Designing a nanobody against a Lysinibacillus phage portal protein

The target is a phage portal protein from Lysinibacillus, possibly just one domain of it: MRTLYKIDENGFMLYGEEIFLLEDELTPDDGIYVGKPLPTNELGHQLPFQKIKWDGTQWIEGETEEEKNEREAQQLLESLKPSPNEIANAELEIKIVTMLTELEVIQ

The starting design is a nanobody of 125 residues: QVQLQESGGGLVQAGGSLRLSCAASGRGSKFAVVGWFRQAPGKEREFVAAIGRIGGSPKYVDSVKGRFTISRDNSKNTVYLEMNSLKPEDTAVYYCGATNTYDYDNYGPSEFDYWGQGTQVTVSS

Structure prediction before any mutation:
Amino acid sequence: MRTLYKIDENGFMLYGEEIFLLEDELTPDDGIYVGKPLPTNELGHQLPFQKIKWDGTQWIEGETEEEKNEREAQQLLESLKPSPNEIANAELEIKIVTMLTELEVIQ
Amino acid sequence: QVQLQESGGGLVQAGGSLRLSCAASGRGSKFAVVGWFRQAPGKEREFVAAIGRIGGSPKYVDSVKGRFTISRDNSKNTVYLEMNSLKPEDTAVYYCGATNTYDYDNYGPSEFDYWGQGTQVTVSS
């Protein structure tokens, strides 16, 4: 019995479409499959991929540099957004300043 | 239904050249790997060359390296074997074989699921 991983026309692995075949079973005619195991580190853990891709001989990282840059830019943008707590604190600060300003209106 | 059709065989003098074609058609004919095999009278079918649809690293039996070139035209769904510097020992029926799996560490015929009918190549001395 062996595990086959289905890939698209560009070599990207299609998540959740793995199949298991007996030695003498024919590969389905509904697509292209890879019979090579996913790579692991020395401890047996699967290597971390953003987009797992078959290059014709091995599994590689298929995320492009543009995609990586966009992902990192989006992560930076998310880290710059105020948290719900920061928004709440700013709103409270505005309320306090507004009340203090109203108390000084006789100036 | 999947079909493989070889063409381009014939008679050629030693030192000559031929170009074989393997055209694939039918539902499911976008194969992961296509290979060329050959069979001389009284001999077993032997591996000659293979090429994958993804990645362009072809593989060859040692006896044809530097003389034969396998290539793929995905727009025509056709695989070619360009044979140069032909020798009488290259005489055989040439078959194309195909599989939907990138698992070709073995180059035996049992790793390929679909076959054409073959084309005769004869190299005279």

Residues are numbered sequentially along each chain, without an antibody numbering scheme. All structures and outcomes are computed, and none has been checked by experiment.

The nanobody sits on the target mainly through CDR3. Its N100 and Y102 form backbone hydrogen bonds with the target's Y33, and Y102 also pairs with G35 while its ring lies against I7, I32, V34 and W54. In a neighboring target loop, T27 and P28 meet the binder's N100, T27 hydrogen-bonds to T101, and L26 touches D113. The binder's D103 and D105 form salt bridges with the target's R2 and K36, respectively, and A32 in CDR1 rests on the target's I32.

Each mutant is made from the best design so far, called the baseline, and compared with it.

1. D105W is predicted to leave binding unchanged. This CDR3 substitution gives up the salt bridge to the target's K36, and the tryptophan finds no lasting partner. The bridge probably contributes little, as is common for charge pairs exposed to water. The starting design remains the baseline.

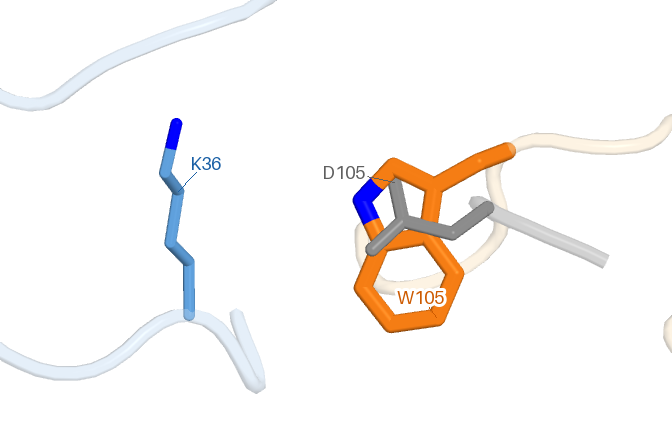
D105W near the target's K36, with the old side chain in gray, the new one in orange and target residues in blue. Here and below, any dashes link polar atoms that lie close in one sampled model; the text goes by what most predictions agree on, which may be fewer bonds.

2. The K30R+D105F+Y114F mutant keeps the predicted strength of the baseline. In CDR1, arginine only grazes the target's I32, as lysine did. In CDR3, F105 loses the bridge to K36 and F114 loses a faint contact with D29, while the binder's Y104 settles against K36. With no net gain, the set is dropped.

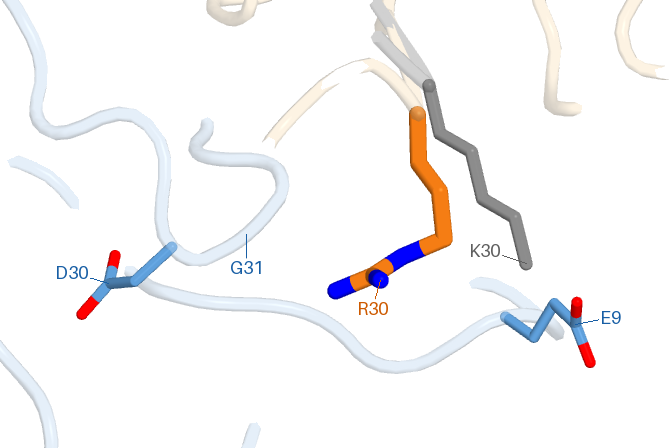
K30R with the target's E9, D30 and G31.

3. N100D seems to diminish predicted affinity. Asparagine lay against the target's T27 and hydrogen-bonded to the backbone of P28, whereas the mutant cannot be placed reliably. Aspartate lacks the side-chain hydrogen-bond donor and brings negative charge near the target's D29, either of which could explain the loss. N100 stays.

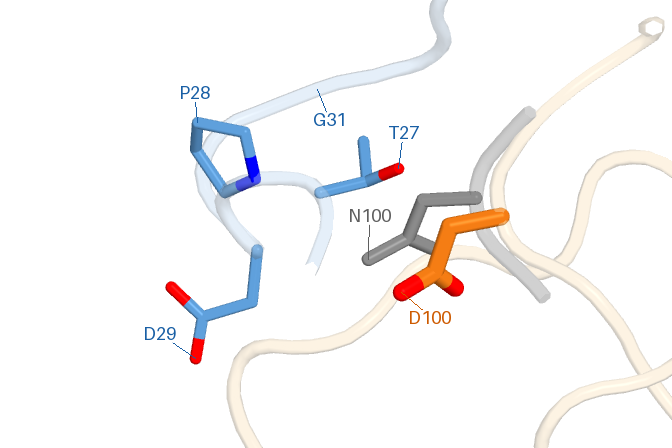
N100D with the target's T27, P28, D29 and G31.

4. For D113L, the calculations predict no change in binding. Aspartate rested on the target's L26, but leucine only brushes L26 and T27, and the binder's N100 loses its packing on T27. A hydrophobic side chain apparently earns nothing here, and it is not kept.

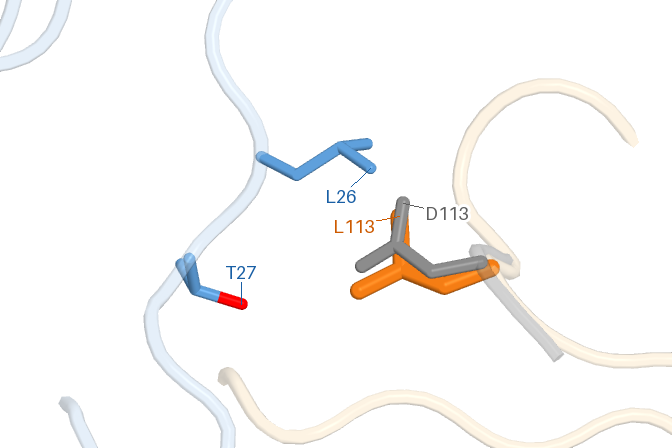
D113L with the target's L26 and T27.

5. The modelled interaction of the R53H mutant is as strong as the baseline's. In CDR2, histidine lies against the target's I32, which arginine scarcely reached, and the binder's Y104 meets K36. The added contact brings no clear advantage, so the baseline stands.

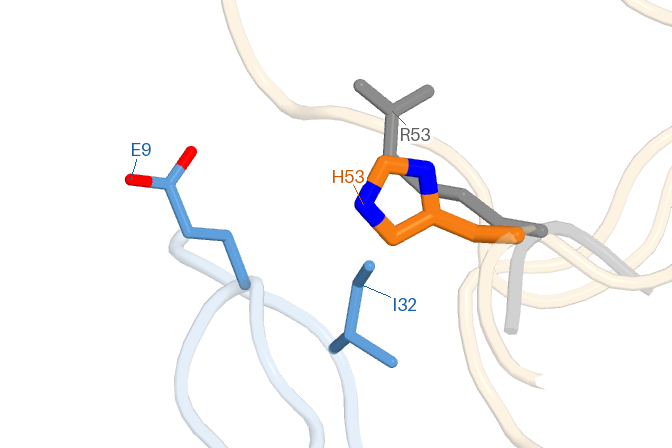
R53H with the target's E9 and I32.

6. T101N+Y102I+Y104A appears to lower computed affinity. The substitutions replace the threonine bonded to the target's T27, the ring lying on I7, I32, V34 and W54, and a tyrosine that grazed G56. No dependable binding mode emerges, and the set is rejected. Loss of the Y102 ring is the likeliest cause, although this mutant does not isolate it.

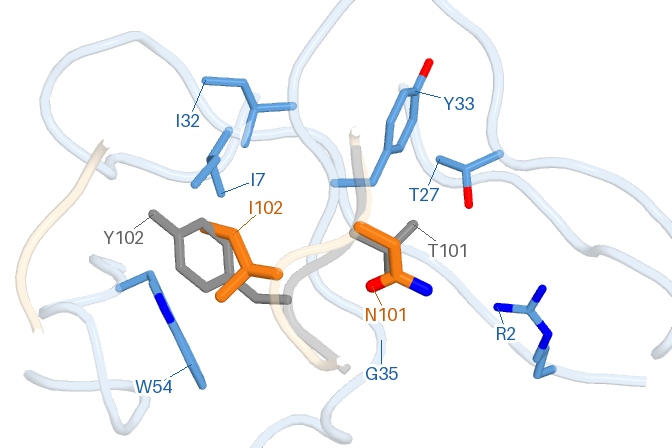
Y102I and T101N with the target's R2, I7, T27, I32, Y33, G35 and W54.

7. N100K is expected to leave binding about where it is. Lysine retains the backbone pairing with the target's Y33 but trades the T27 and P28 contacts for packing on D29 and a hydrogen bond to its backbone. This acidic loop seems to accept a positive side chain more readily than a negative one. The even exchange is not carried forward.

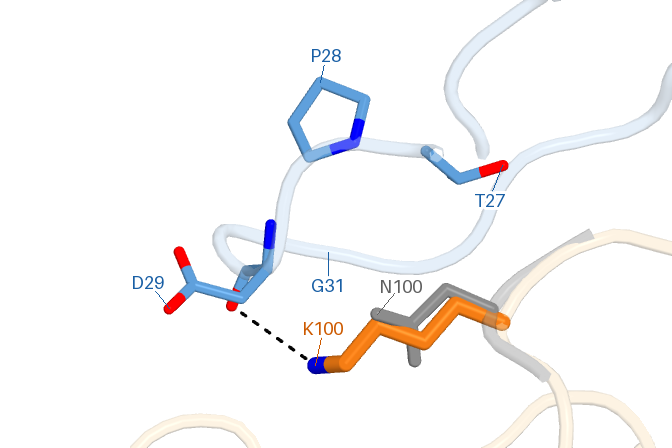
N100K with the target's T27, P28, D29 and G31.

8. The K30L mutant matches the baseline in predicted strength. Leucine, like lysine, makes only glancing contact with the target's I32, so this CDR1 position seems to bear little load. K30 stays.

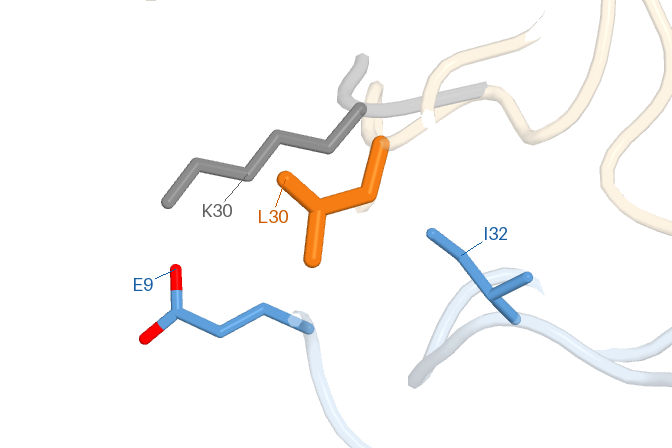
K30L with the target's E9 and I32.

9. A32L seems to reduce modelled affinity. The binder's alanine fitted against the target's I32, and with leucine the complex has no trustworthy arrangement. The larger side chain probably crowds the hydrophobic patch that also receives Y102. Alanine is retained.

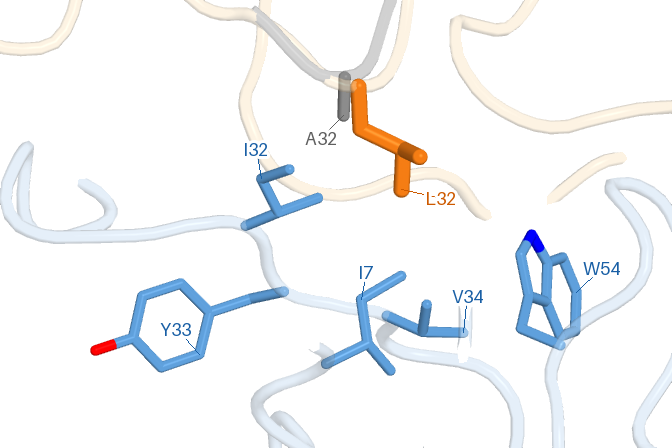
A32L with the target's I7, I32, Y33, V34 and W54.

10. T101V is predicted to strengthen binding. Valine is about the size of threonine, with a methyl in place of the hydroxyl, and it exchanges the hydrogen bond to the target's T27 for packing on L4, T27 and Y33. The binder's D113 shifts from L26 to touch and hydrogen-bond with T27, while N100 loses its packing there. The site appears to prefer a nonpolar occupant, especially as T27 finds another polar partner. This mutant becomes the baseline.

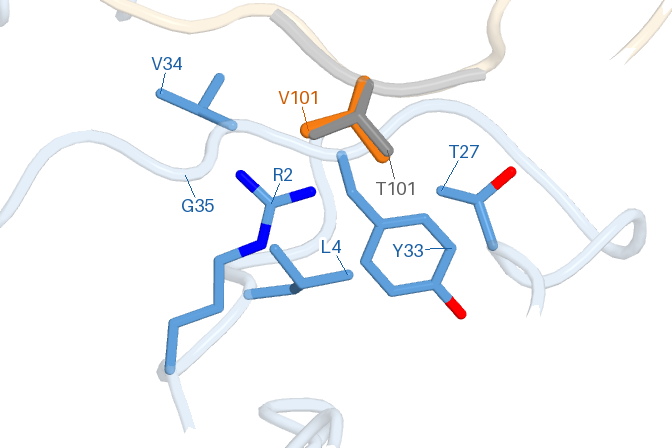
T101V with the target's R2, L4, T27, Y33, V34 and G35.

11. The I54R+N100W+Y104D mutant loses a great deal of predicted strength against the baseline. The binder's I54 in CDR2 skimmed the target from I7 to G11 and from W54 to G56, N100 bonded to P28 and Y33, and Y104 grazed K36 and T57. The mutant has no reliable placement and is discarded. Bulk at 54 or 100 may be responsible, but the effects cannot be separated.

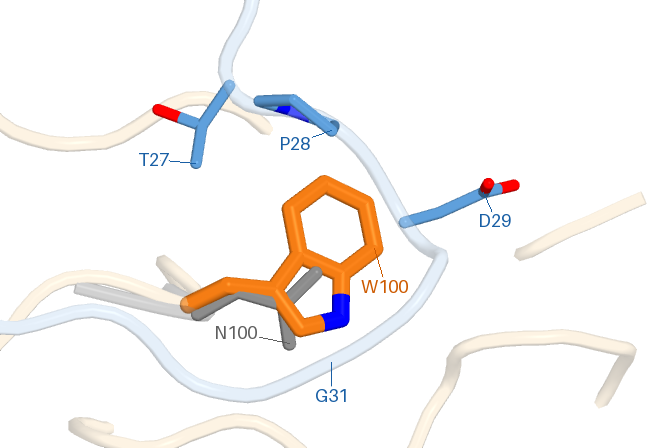
N100W with the target's T27, P28, D29 and G31.

12. N100R+D103Y+D113E seems to enhance predicted affinity. R100 keeps the bonds to the target's P28 and Y33, adds hydrogen bonds to the side chain and backbone of T27, and lies along D29. Y103 replaces the salt bridge to R2 with a hydrogen bond and rests on G35. The longer E113 keeps the T27 contacts and also reaches L26 and the T27 backbone. Elsewhere, the binder's R27 meets D29 and V101 meets V34. A fuller grip on the target loop is a plausible explanation, though no single substitution can be credited. All three enter the baseline.

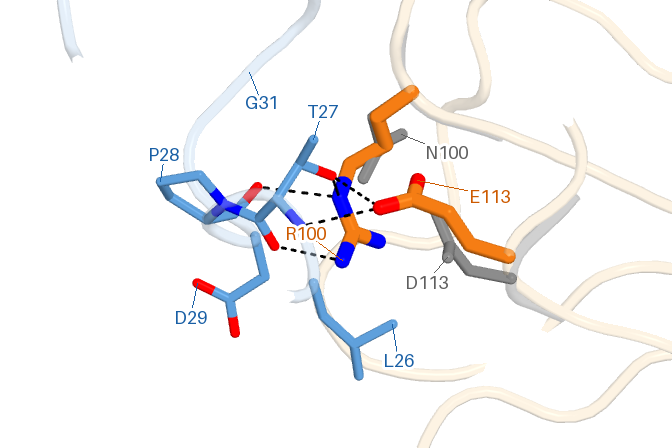
N100R and D113E with the target's L26, T27, P28, D29 and G31.

13. R100Y+V101G+E113D is computed to weaken binding. Y100 covers the target's T27, P28 and D29 but lacks arginine's hydrogen bonds to that loop. Glycine gives up valine's packing, and D113 touches only L26. Nearby contacts rearrange, with the binder's Y102 leaving I7 for G56 and Y103 leaving G35 for L4. The lost hydrogen bonds and the vacated valine site probably both matter, and the baseline stands.

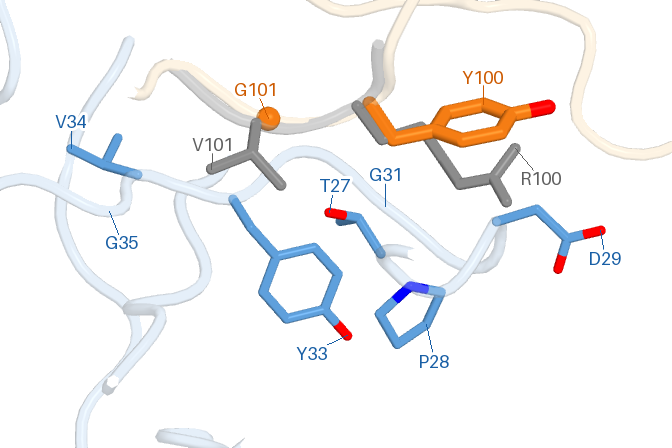
R100Y and V101G with the target's T27, P28, D29, G31, Y33, V34 and G35.

14. The Y104D mutant holds the baseline's modelled strength. Tyrosine now lies against the target's K36, and aspartate replaces that packing with a salt bridge. Either seems to serve, which suggests that Y104D was not the main problem in mutant 11, although the baseline has since changed. Y104 stays.

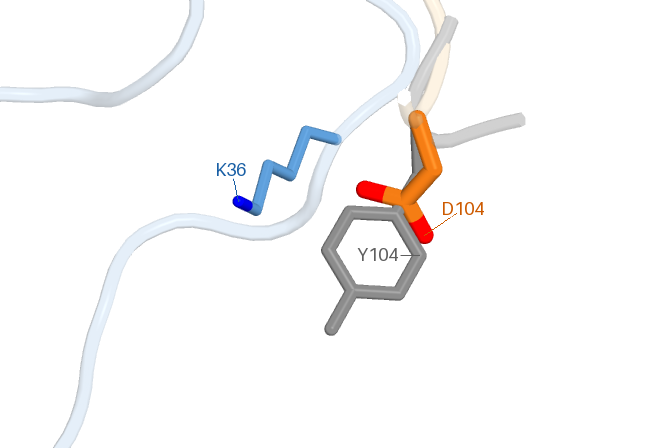
Y104D with the target's K36.

15. G52R appears to raise predicted affinity. Glycine at this CDR2 position had no persistent target contact, whereas arginine reaches the target's G56, and the binder's Y114 comes to rest on L26. No salt bridge appears, so the gain may come from broader packing. This mutant becomes the baseline.

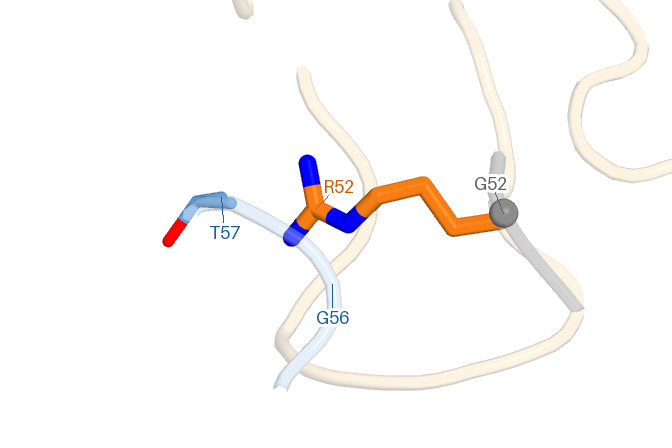
G52R with the target's G56 and T57.

16. R27G+Y104R+Y114I is predicted to weaken binding. Glycine in CDR1 removes the packing and salt bridge that R27 made with the target's D29. R104 loses contact with K36, perhaps through charge repulsion, and I114 does not hold L26. The binder's R52 also leaves G56, and R100 loses its hydrogen bonds to T27. The blame cannot be apportioned, and the set is rejected.

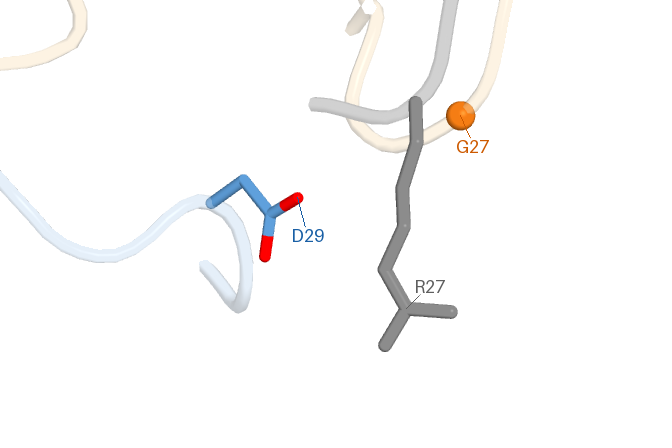
R27G with the target's D29.

The best design is mutant 15, which carries G52R+N100R+T101V+D103Y+D113E: QVQLQESGGGLVQAGGSLRLSCAASGRGSKFAVVGWFRQAPGKEREFVAAIRRIGGSPKYVDSVKGRFTISRDNSKNTVYLEMNSLKPEDTAVYYCGATRVYYYDNYGPSEFEYWGQGTQVTVSS

It is predicted to bind far better than the starting design, although its modelled interface is only moderately certain.

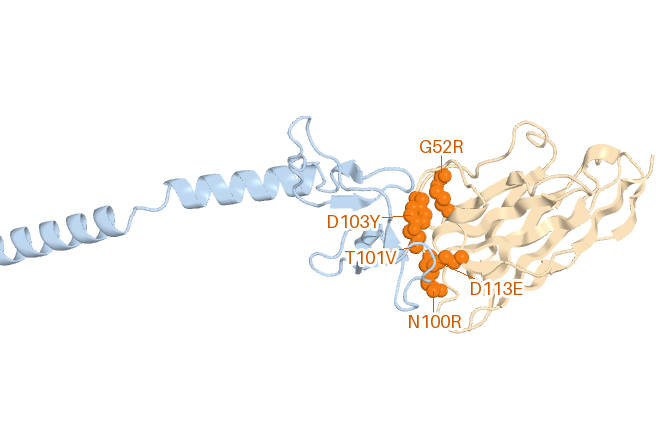
The final complex, with the target in pale blue, the binder in pale orange and side chains that differ from the start as orange spheres.

The predictions favor a CDR3 that pairs its backbone with the target's Y33 and G35, with a tyrosine at 102 on the I7, I32, V34 and W54 patch and a compact nonpolar residue at 101 against L4 and Y33. The target's L26 to D29 loop suits long polar side chains, namely R100 and E113, with the binder's R27 opposite D29. Y103 accompanies these near the target's R2, though it is never tested alone. A small residue at binder position 32 and an arginine at 52, reaching the target's G56, are also favored. Binder positions 30, 53 and 105 tolerate the changes tried, and 104 accepts tyrosine or aspartate. The predictions argue against aspartate at 100 and leucine at 32 and, less directly, against aromatics at 100, glycine at 101 or 27, and removal of the ring at 102.